Our target is RPABC3 from Tritrichomonadida, a subunit shared by RNA polymerases I, II and III.

Target sequence: MSELFSDTFTVTVIDRDGQQFDNVQRIEAENPNGDSKLILDINTQIYPMRLNMVFSLVLTSQISAEAPNNNQHWHPNQLKNSIATKYEYVMYGKVYRYEEESAHHKATVYISYGGLLMSLHGEQHALSLIPGSRNVYLLMREIKS

Starting minibinder: MSRYEELKELAKKFLEENRELYDDSEDEVEDFLFALDADGGAIVVVIYKNGSEKRIYIDDYKGEYAEKIKELFR

The predicted pose of the binder on its target:
């Protein structure tokens, strides 16, 4: 497993100050304890989001396979318990900035997904694995209750 | 279904149509992933058992399923 970060977030703001771009929402979200703050650009034609939506967010440097199935040869049409079937929205991006704050316990990581931007602010120990990777996958799935 | 789920199904058909892009390998395929890159468009990631990955950028290809993916991604 090459997981760099994993948490659950709730959308708190969409398009602050009414700013709108074609096919993009900028969401703000917080984890349950409020110690992680996320700002993320989303492709609204592909994955529209709404206020109070709860979602899982995972950052990983490499995709991990599930336990091997016993098939002889892989084919695209085979049903597998793959990571592609577990998540509803995946982006591929690049870590371009990491900032530590003077408080010694906070950090912010900045990631670009081909021009869609993300900032993730939180405790340094929770974010510490992310800067070691140049490229990351963002994986998201709504949590229904 | 969601547009993302439609794109994943088209990506499966794209891979079926274009086996030479990944199945000529000296390595065994384990899985695939469909991903988005707003500048590069739709990406199919092929994952090999040796831990390597191959990223196939749909914009570089023509053909029925590549064009259908591009239409939905716009």
């Amino acid at each position: 497993m090459s997981e760099l970060f994993s948490d659950t977030f709730t959308v708190t703001v969409i398009d602050r100050d009414g700013q709108q771009f074609d096919n993009v929402q900028r969401i703000e979200a917080e984890n349950p304890n409020g110690d992680s703050k996320l700002i993320l650009d989303i492709n609204t034609q592909i994955y529209p989001m709404r206020l109070n939506m709860v979602f899982s967010l995972v950052l990983t440097s490499q995709i991990s396979a599930e336990a091997p199935n016993n098939n002889q040869h892989w084919h695209p049409n085979q049903l597998k318990n793959s990571i592609a079937t577990k998540y509803e929205y995946v982006m591929y991006g690049k870590v371009y900035r990491y900032e530590e704050e003077s408080a010694h316990h906070k950090a912010t990581v900045y990631i670009s997904y081909g021009g869609l931007l993300m900032s993730l602010h939180g405790e340094q120990h929770a974010l510490s694995l992310i800067p070691g990777s140049r490229n990351v996958y963002l994986l998201m799935r709504e949590i229904k209750s | 279904m969601s547009r993302y789920e439609e794109l994943k199904e088209l990506a499966k058909k794209f891979l079926e149509e274009n086996r030479e892009l990944y199945d000529d390998s000296e390595d065994e395929v384990e899985d695939f992933l469909f991903a988005l890159d707003a500048d590069g468009g739709a990406i199919v990631v092929v994952i090999y058992k040796n831990g390597s990955e191959k990223r196939i950028y749909i914009d570089d290809y023509k053909g029925e399923y590549a064009e259908k993916i591009k239409e939905l991604f716009r």

The binder's first strand pairs with the target's strand at Val90 and Tyr92. Its first helix rests on target Ile46 and Pro76, while its second and third strands face target Ile63, Tyr92 and Tyr137. All the structures and binding effects we will see are computed estimates, which only experiments could confirm. Each mutant is compared with the parent sequence, the best design up to that point, and every replacement is in the binder.

## Positions 39 and 47

Introduced together, p.Asp39Ala and p.Ile47Phe are a predicted setback for binding. In the parent, Asp39 makes a backbone hydrogen bond with target Gly114, and Ile47 touches target Ile63. The mutant cannot be placed reliably, so contacts offer no explanation.

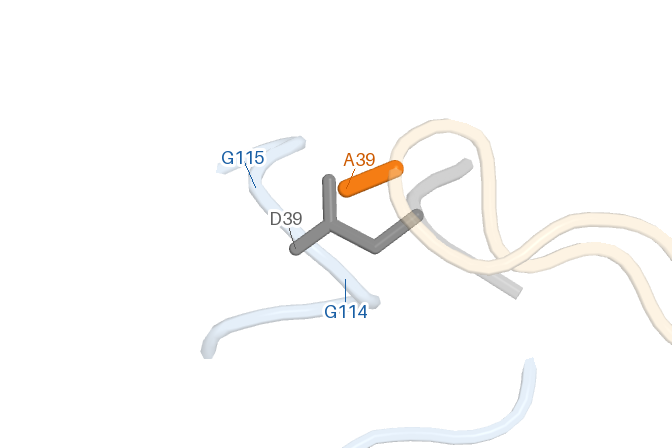
Here is p.Asp39Ala by Gly114 and Gly115, with the old side chain gray, the new one orange and target residues blue. These views use one predicted model apiece and draw its polar contacts as dashes; the text goes by what most predictions agree on, which may be fewer bonds.

## Positions 38 and 55

The way I see it, p.Ala38Leu with p.Arg55Ile is a predicted loss. Position 38 shifts from target Leu116 to Gly114. Ile55 still touches target Tyr92, but cannot make arginine's hydrogen bonds to Tyr92 and Tyr137, which may be part of the cost.

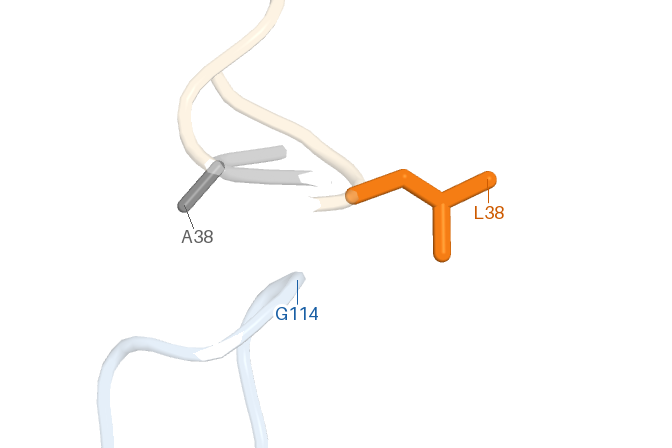
This is p.Ala38Leu by target Gly114, with the old binder overlaid on the new pose.

## Positions 4 and 32

With p.Tyr4Phe and p.Phe32Trp in place, modeled binding is about the same as the parent's. Phe4 keeps its neighbors but, lacking a hydroxyl, drops the hydrogen bond to target Val90's backbone. Position 32 trades target Trp74 for Leu79. We keep neither replacement.

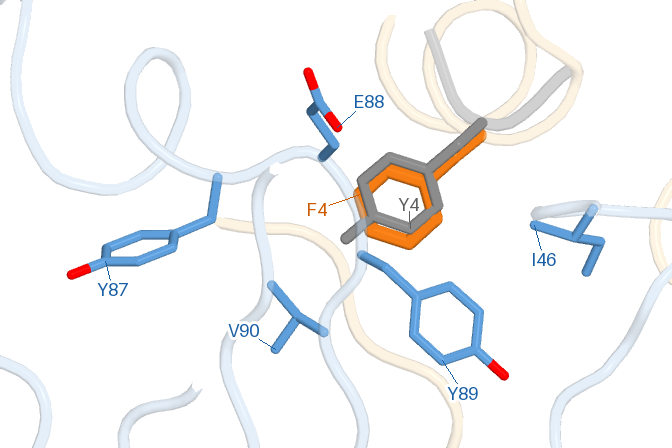
We see p.Tyr4Phe among target Ile46 and Tyr87 through Val90.

## Positions 35 and 39

Put p.Ala35Tyr and p.Asp39Asn on the binder, and predicted affinity falls sharply. The parent's contacts, Ala35 with target Val90 and Asp39 with target Gly114, give way to an uncertain pose. Tyrosine may be too bulky here, though we cannot separate the two replacements.

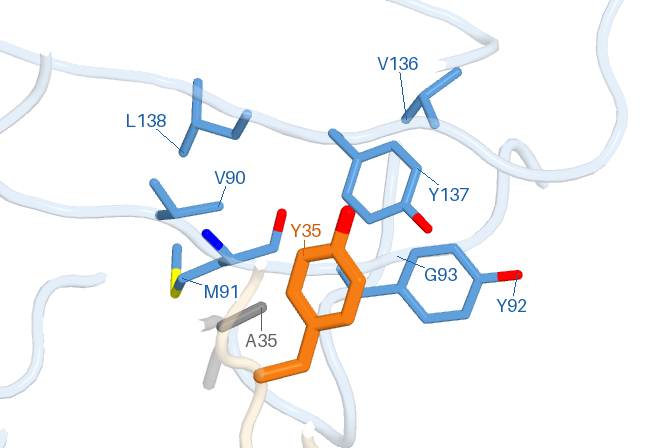
Overlaid on the earlier pose, p.Ala35Tyr appears near target Val90, Tyr92 and Tyr137.

## Positions 29 and 32

Consider p.Val29Pro with p.Phe32Trp, a pair expected to improve binding. Both positions move from target Trp74 to Leu79. Trp32 also lies against target Asn81 and Ala84, and hydrogen-bonds to Asn81 and the Lys80 backbone. Since tryptophan brought no net gain alongside Phe4, context seems to matter; perhaps proline steadies the preceding loop. This becomes the parent sequence.

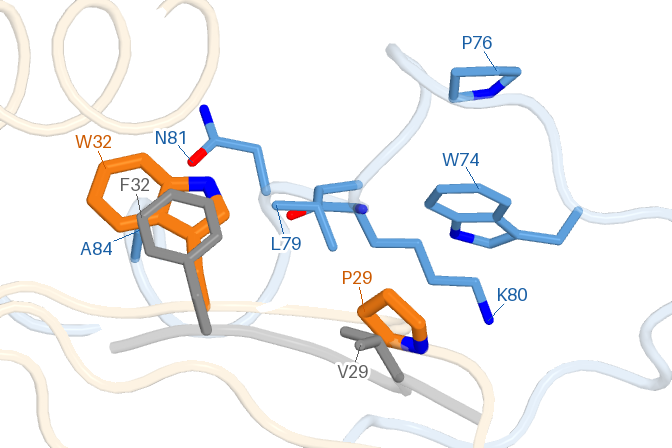
Here are p.Phe32Trp and p.Val29Pro near target Trp74, Leu79, Lys80, Asn81 and Ala84.

## Positions 35 and 37

Next we model p.Ala35Leu with p.Asp37Tyr, and they appear to impair binding severely. Leu35 reaches beyond target Val90 to Tyr92 and Tyr137, and Tyr37 presses on Tyr92, which aspartate only grazed. Yet binder Tyr4 and Lys8 lose hydrogen bonds, suggesting that the added bulk displaces the first helix.

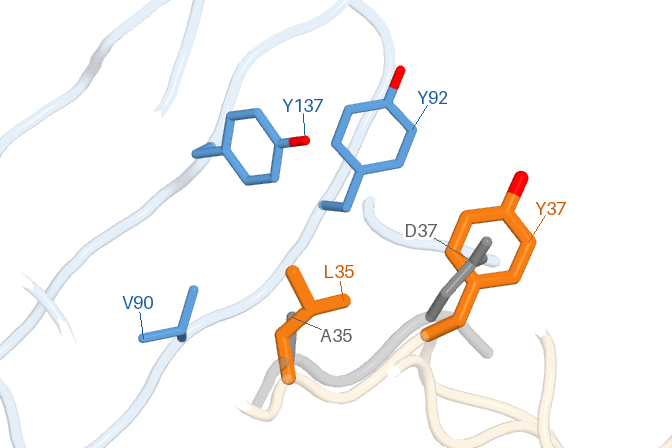
This shows p.Ala35Leu and p.Asp37Tyr against target Val90, Tyr92 and Tyr137.

## Positions 7 and 30

In this binder, p.Leu7Ala with p.Glu30Tyr is a computed setback. Alanine loses leucine's hydrophobic contact with target Ile46. Tyr30 gives up a salt bridge with target Lys80 to lie along Ala65 through Pro68. Either change could be responsible.

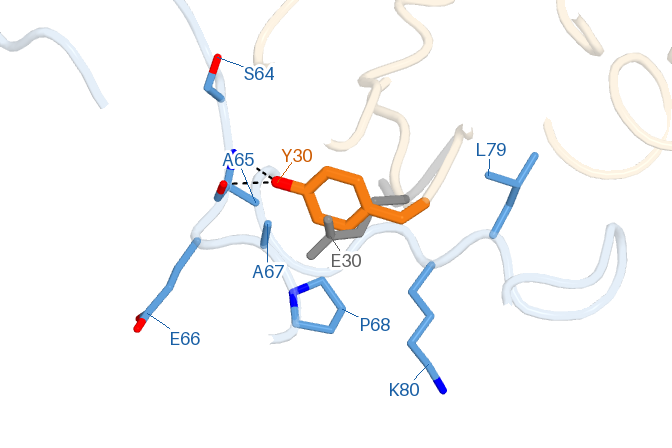
We see p.Glu30Tyr with target Ser64 through Pro68, Leu79 and Lys80.

## Position 53

As I read the prediction, p.Glu53Lys is a large loss. Glutamate hydrogen-bonds to target Tyr137 and the Ile63 backbone, whereas lysine merely brushes Ile63. The site probably needs a hydrogen-bond acceptor, and lysine's side chain can only donate.

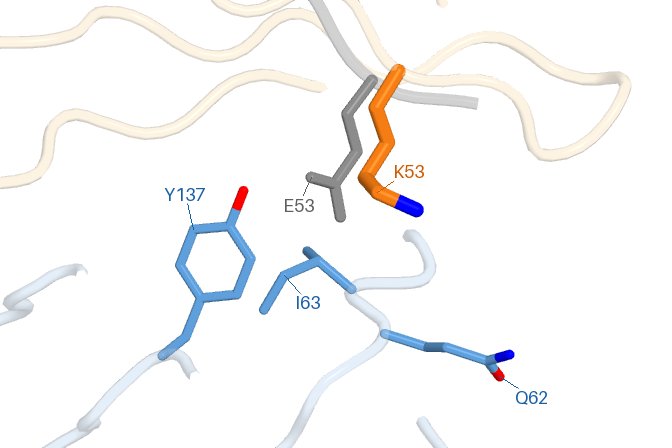
Here is p.Glu53Lys beside target Gln62, Ile63 and Tyr137.

## Position 55

With p.Arg55Tyr in place, predicted binding is far weaker. Like arginine, tyrosine touches target Tyr92 and hydrogen-bonds to Tyr137, so its own contacts do not explain this. Binder Val45 and Glu53 each lose a contact, perhaps disturbed by the rigid ring.

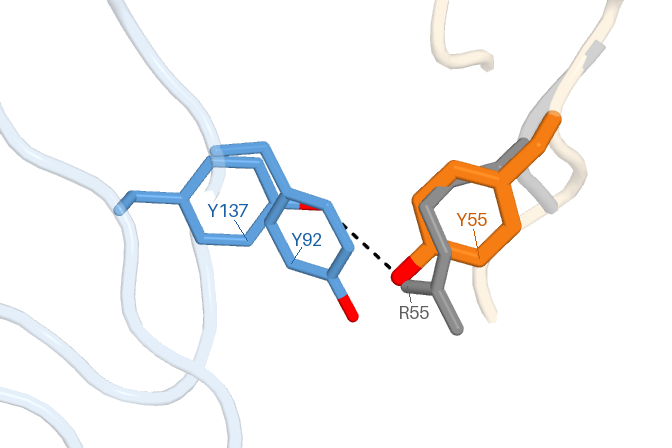
This is p.Arg55Tyr next to target Tyr92 and Tyr137.

## Positions 31 and 74

Give the binder p.Asp31Trp and p.Arg74Leu, and computed affinity drops steeply. Position 31 leaves target Lys80 and Ile83 for Ile63, Ser64, Leu79 and Ser82, while binder position 74 hardly meets the target either way. Tyr4 and Lys8 again lose hydrogen bonds, so the large ring may unseat the binder.

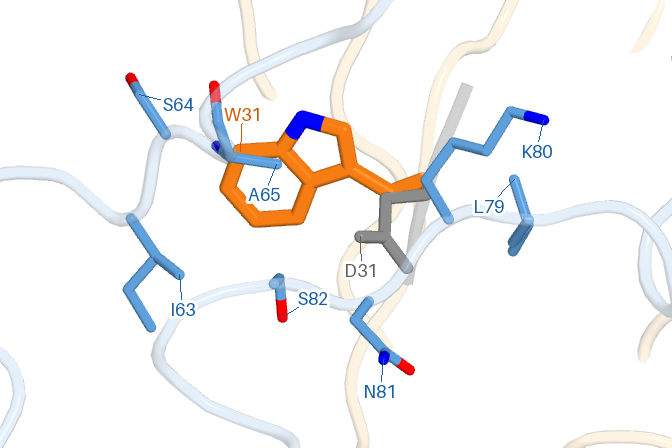
We see p.Asp31Trp between target Ile63 through Ala65 and Leu79 through Ser82.

## Position 55 again

Now consider p.Arg55Gln, which is predicted to improve binding. In this parent, arginine hydrogen-bonds only to target Tyr137; glutamine bonds to both Tyr92 and Tyr137 and still rests on Tyr92. A shorter, flexible amide that can donate and accept seems well suited to the two hydroxyls. We carry Gln55 forward.

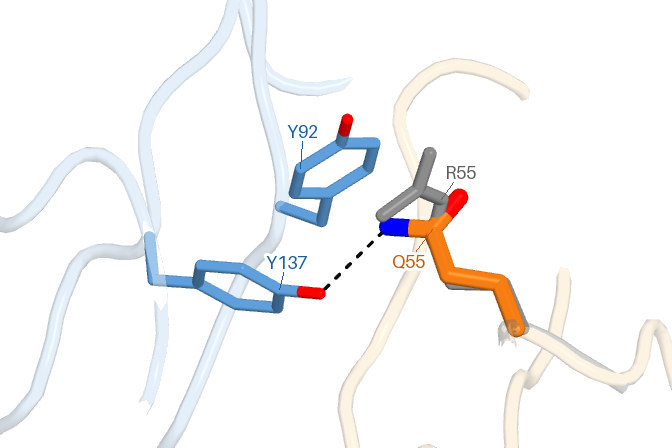
Here is p.Arg55Gln with target Tyr92 and Tyr137.

## Position 36

What we model here is p.Leu36Ile, and it appears to leave binding essentially unaffected. Isoleucine loses target Met91 but keeps Ile46, Tyr89 and the backbone bonds to Val90 and Tyr92. With strand pairing intact, either isomer seems to serve. Leucine stays.

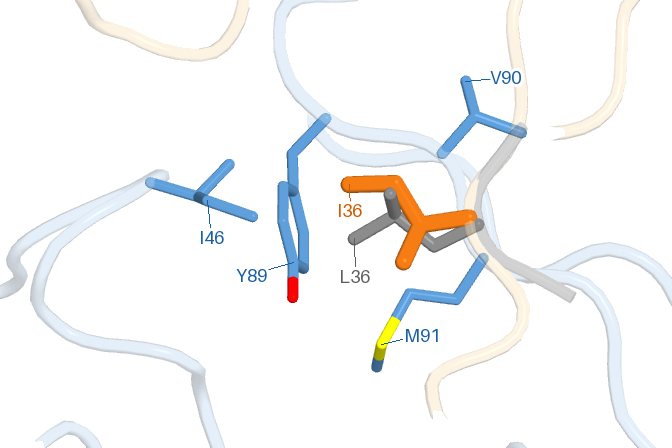
This shows p.Leu36Ile near target Ile46, Tyr89, Val90 and Met91.

## Position 53 again

Introduced into the parent, p.Glu53Arg is a predicted setback. Arginine keeps the contact and hydrogen bond with target Tyr137, but loses the bond to the Ile63 backbone. That fits the need for an acceptor, and retaining Tyr137 may explain why it costs less than lysine did.

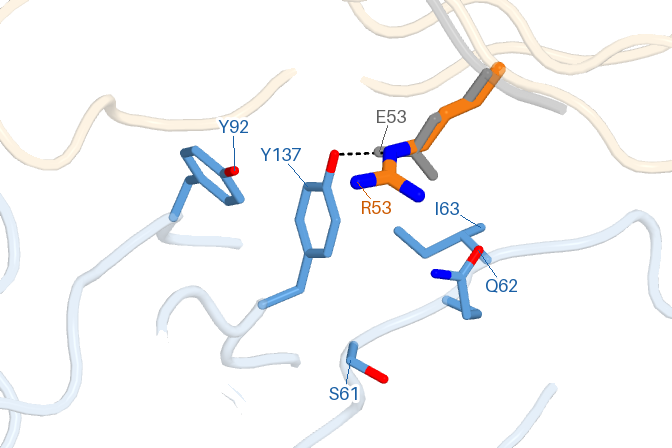
We see p.Glu53Arg with target Ser61 through Ile63, Tyr92 and Tyr137.

## Positions 2 and 30

To my eye, p.Ser2Thr with p.Glu30Tyr is a predicted gain. Position 2 only skims target Ile46, before and after. Tyr30 exchanges target Lys80 for packing along Glu66 through Pro68, with hydrogen bonds to the Ala65 backbone and, through its own backbone, to Trp74. This hints that Ala7 hurt the earlier Tyr30 mutant, but the parent also differs, and neither mutant isolates tyrosine. Both replacements join the parent sequence.

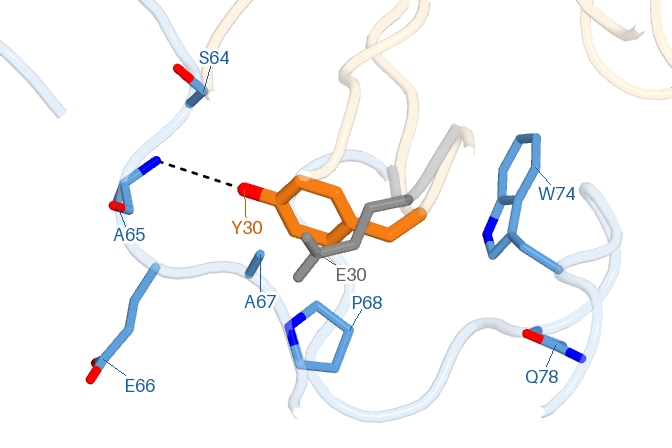
Here is p.Glu30Tyr along target Ser64 through Pro68, with Trp74 and Gln78.

## Positions 2 and 32

With p.Thr2Leu and p.Trp32Met in place, binding is modeled as much weaker. Position 2 remains peripheral. Methionine keeps target Trp74 and adds Leu79, but loses both packing and a backbone bond with Ala84. I suspect the missing ring, though Leu2 may contribute.

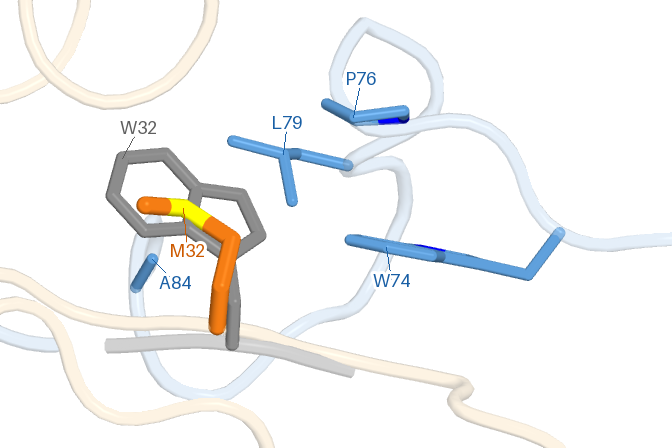
This is p.Trp32Met among target Trp74, Pro76, Leu79 and Ala84.

## Position 8

Place p.Lys8Gln on the binder, and expected affinity falls a long way. Lysine hydrogen-bonds to the backbones of target Ala84 and Tyr87; the shorter, neutral glutamine only touches Ala84. Binder Tyr4 loses its hydrogen bonds too, suggesting that lysine anchors the helix.

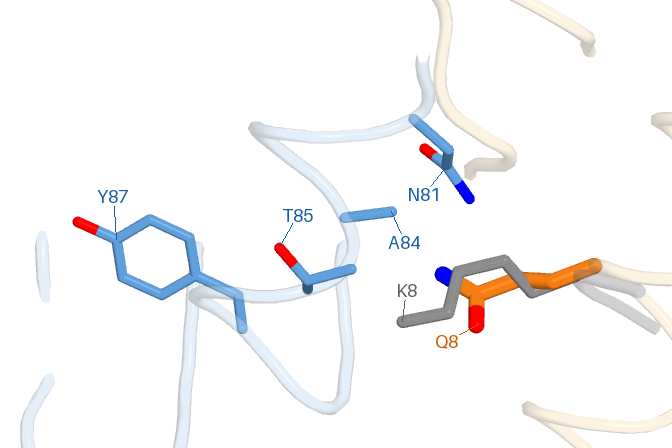
We see p.Lys8Gln near target Asn81, Ala84, Thr85 and Tyr87.

## Positions 3 and 47

Consider p.Arg3Leu with p.Ile47Met, which together are predicted to leave binding much as it is. Leu3 keeps target Gln45 and Ile46, and Met47 adds target Ile83 to Ile63 and Ser64. Losses at binder Asp39 and Glu53 may offset the new contacts. The parent stands.

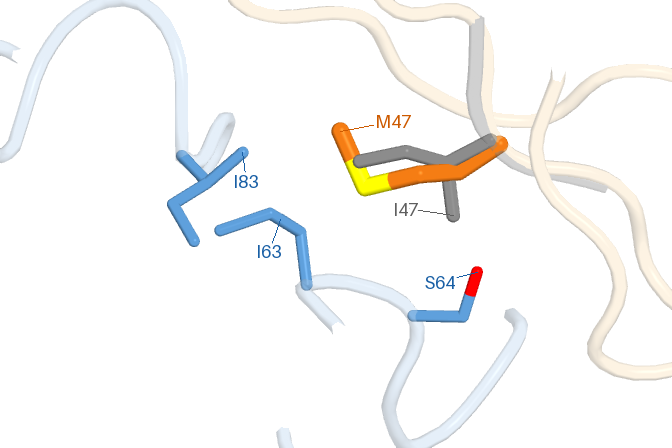
Here is p.Ile47Met against target Ile63, Ser64 and Ile83.

## What this target wants

The best design carries p.Ser2Thr, p.Val29Pro, p.Glu30Tyr, p.Phe32Trp and p.Arg55Gln. It has a confidently modeled interface and is predicted to bind far better than the start.

Final sequence: MTRYEELKELAKKFLEENRELYDDSEDEPYDWLFALDADGGAIVVVIYKNGSEKQIYIDDYKGEYAEKIKELFR

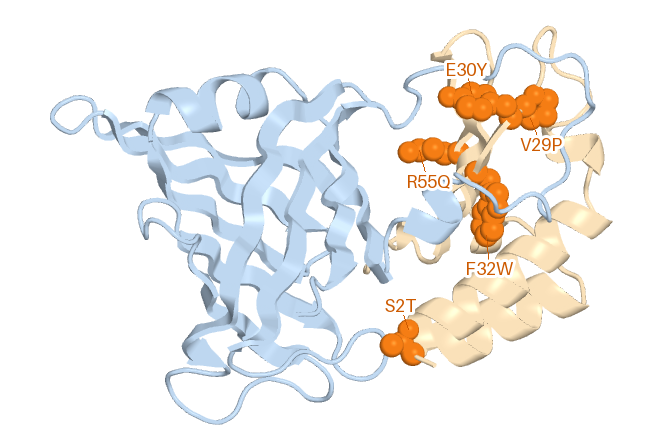
The whole final complex shows the target in pale blue and the binder in pale orange, with changed side chains as orange spheres.

The predictions favor a strand paired with target Val90 and Tyr92, with leucine or isoleucine at binder position 36. Around it, they favor well-placed polar groups: Lys8 reaching the backbones of target Ala84 and Tyr87, Glu53 bonding to target Ile63 and Tyr137, and Gln55 bridging target Tyr92 and Tyr137. Near target Ala65 through Pro68, Trp74 and Ala84, they favor the rings of Pro29, Tyr30 and Trp32, although each came with a second replacement.

They argue against a positive charge at binder position 53, tyrosine at 55 and glutamine at 8. Less certainly, since the evidence comes from paired replacements, they argue for keeping positions 31, 35 and 37 small and retaining Leu7 and Asp39. On this surface, added bulk often brings new contacts while predicted binding falls, particularly when the first helix loses its hydrogen bonds.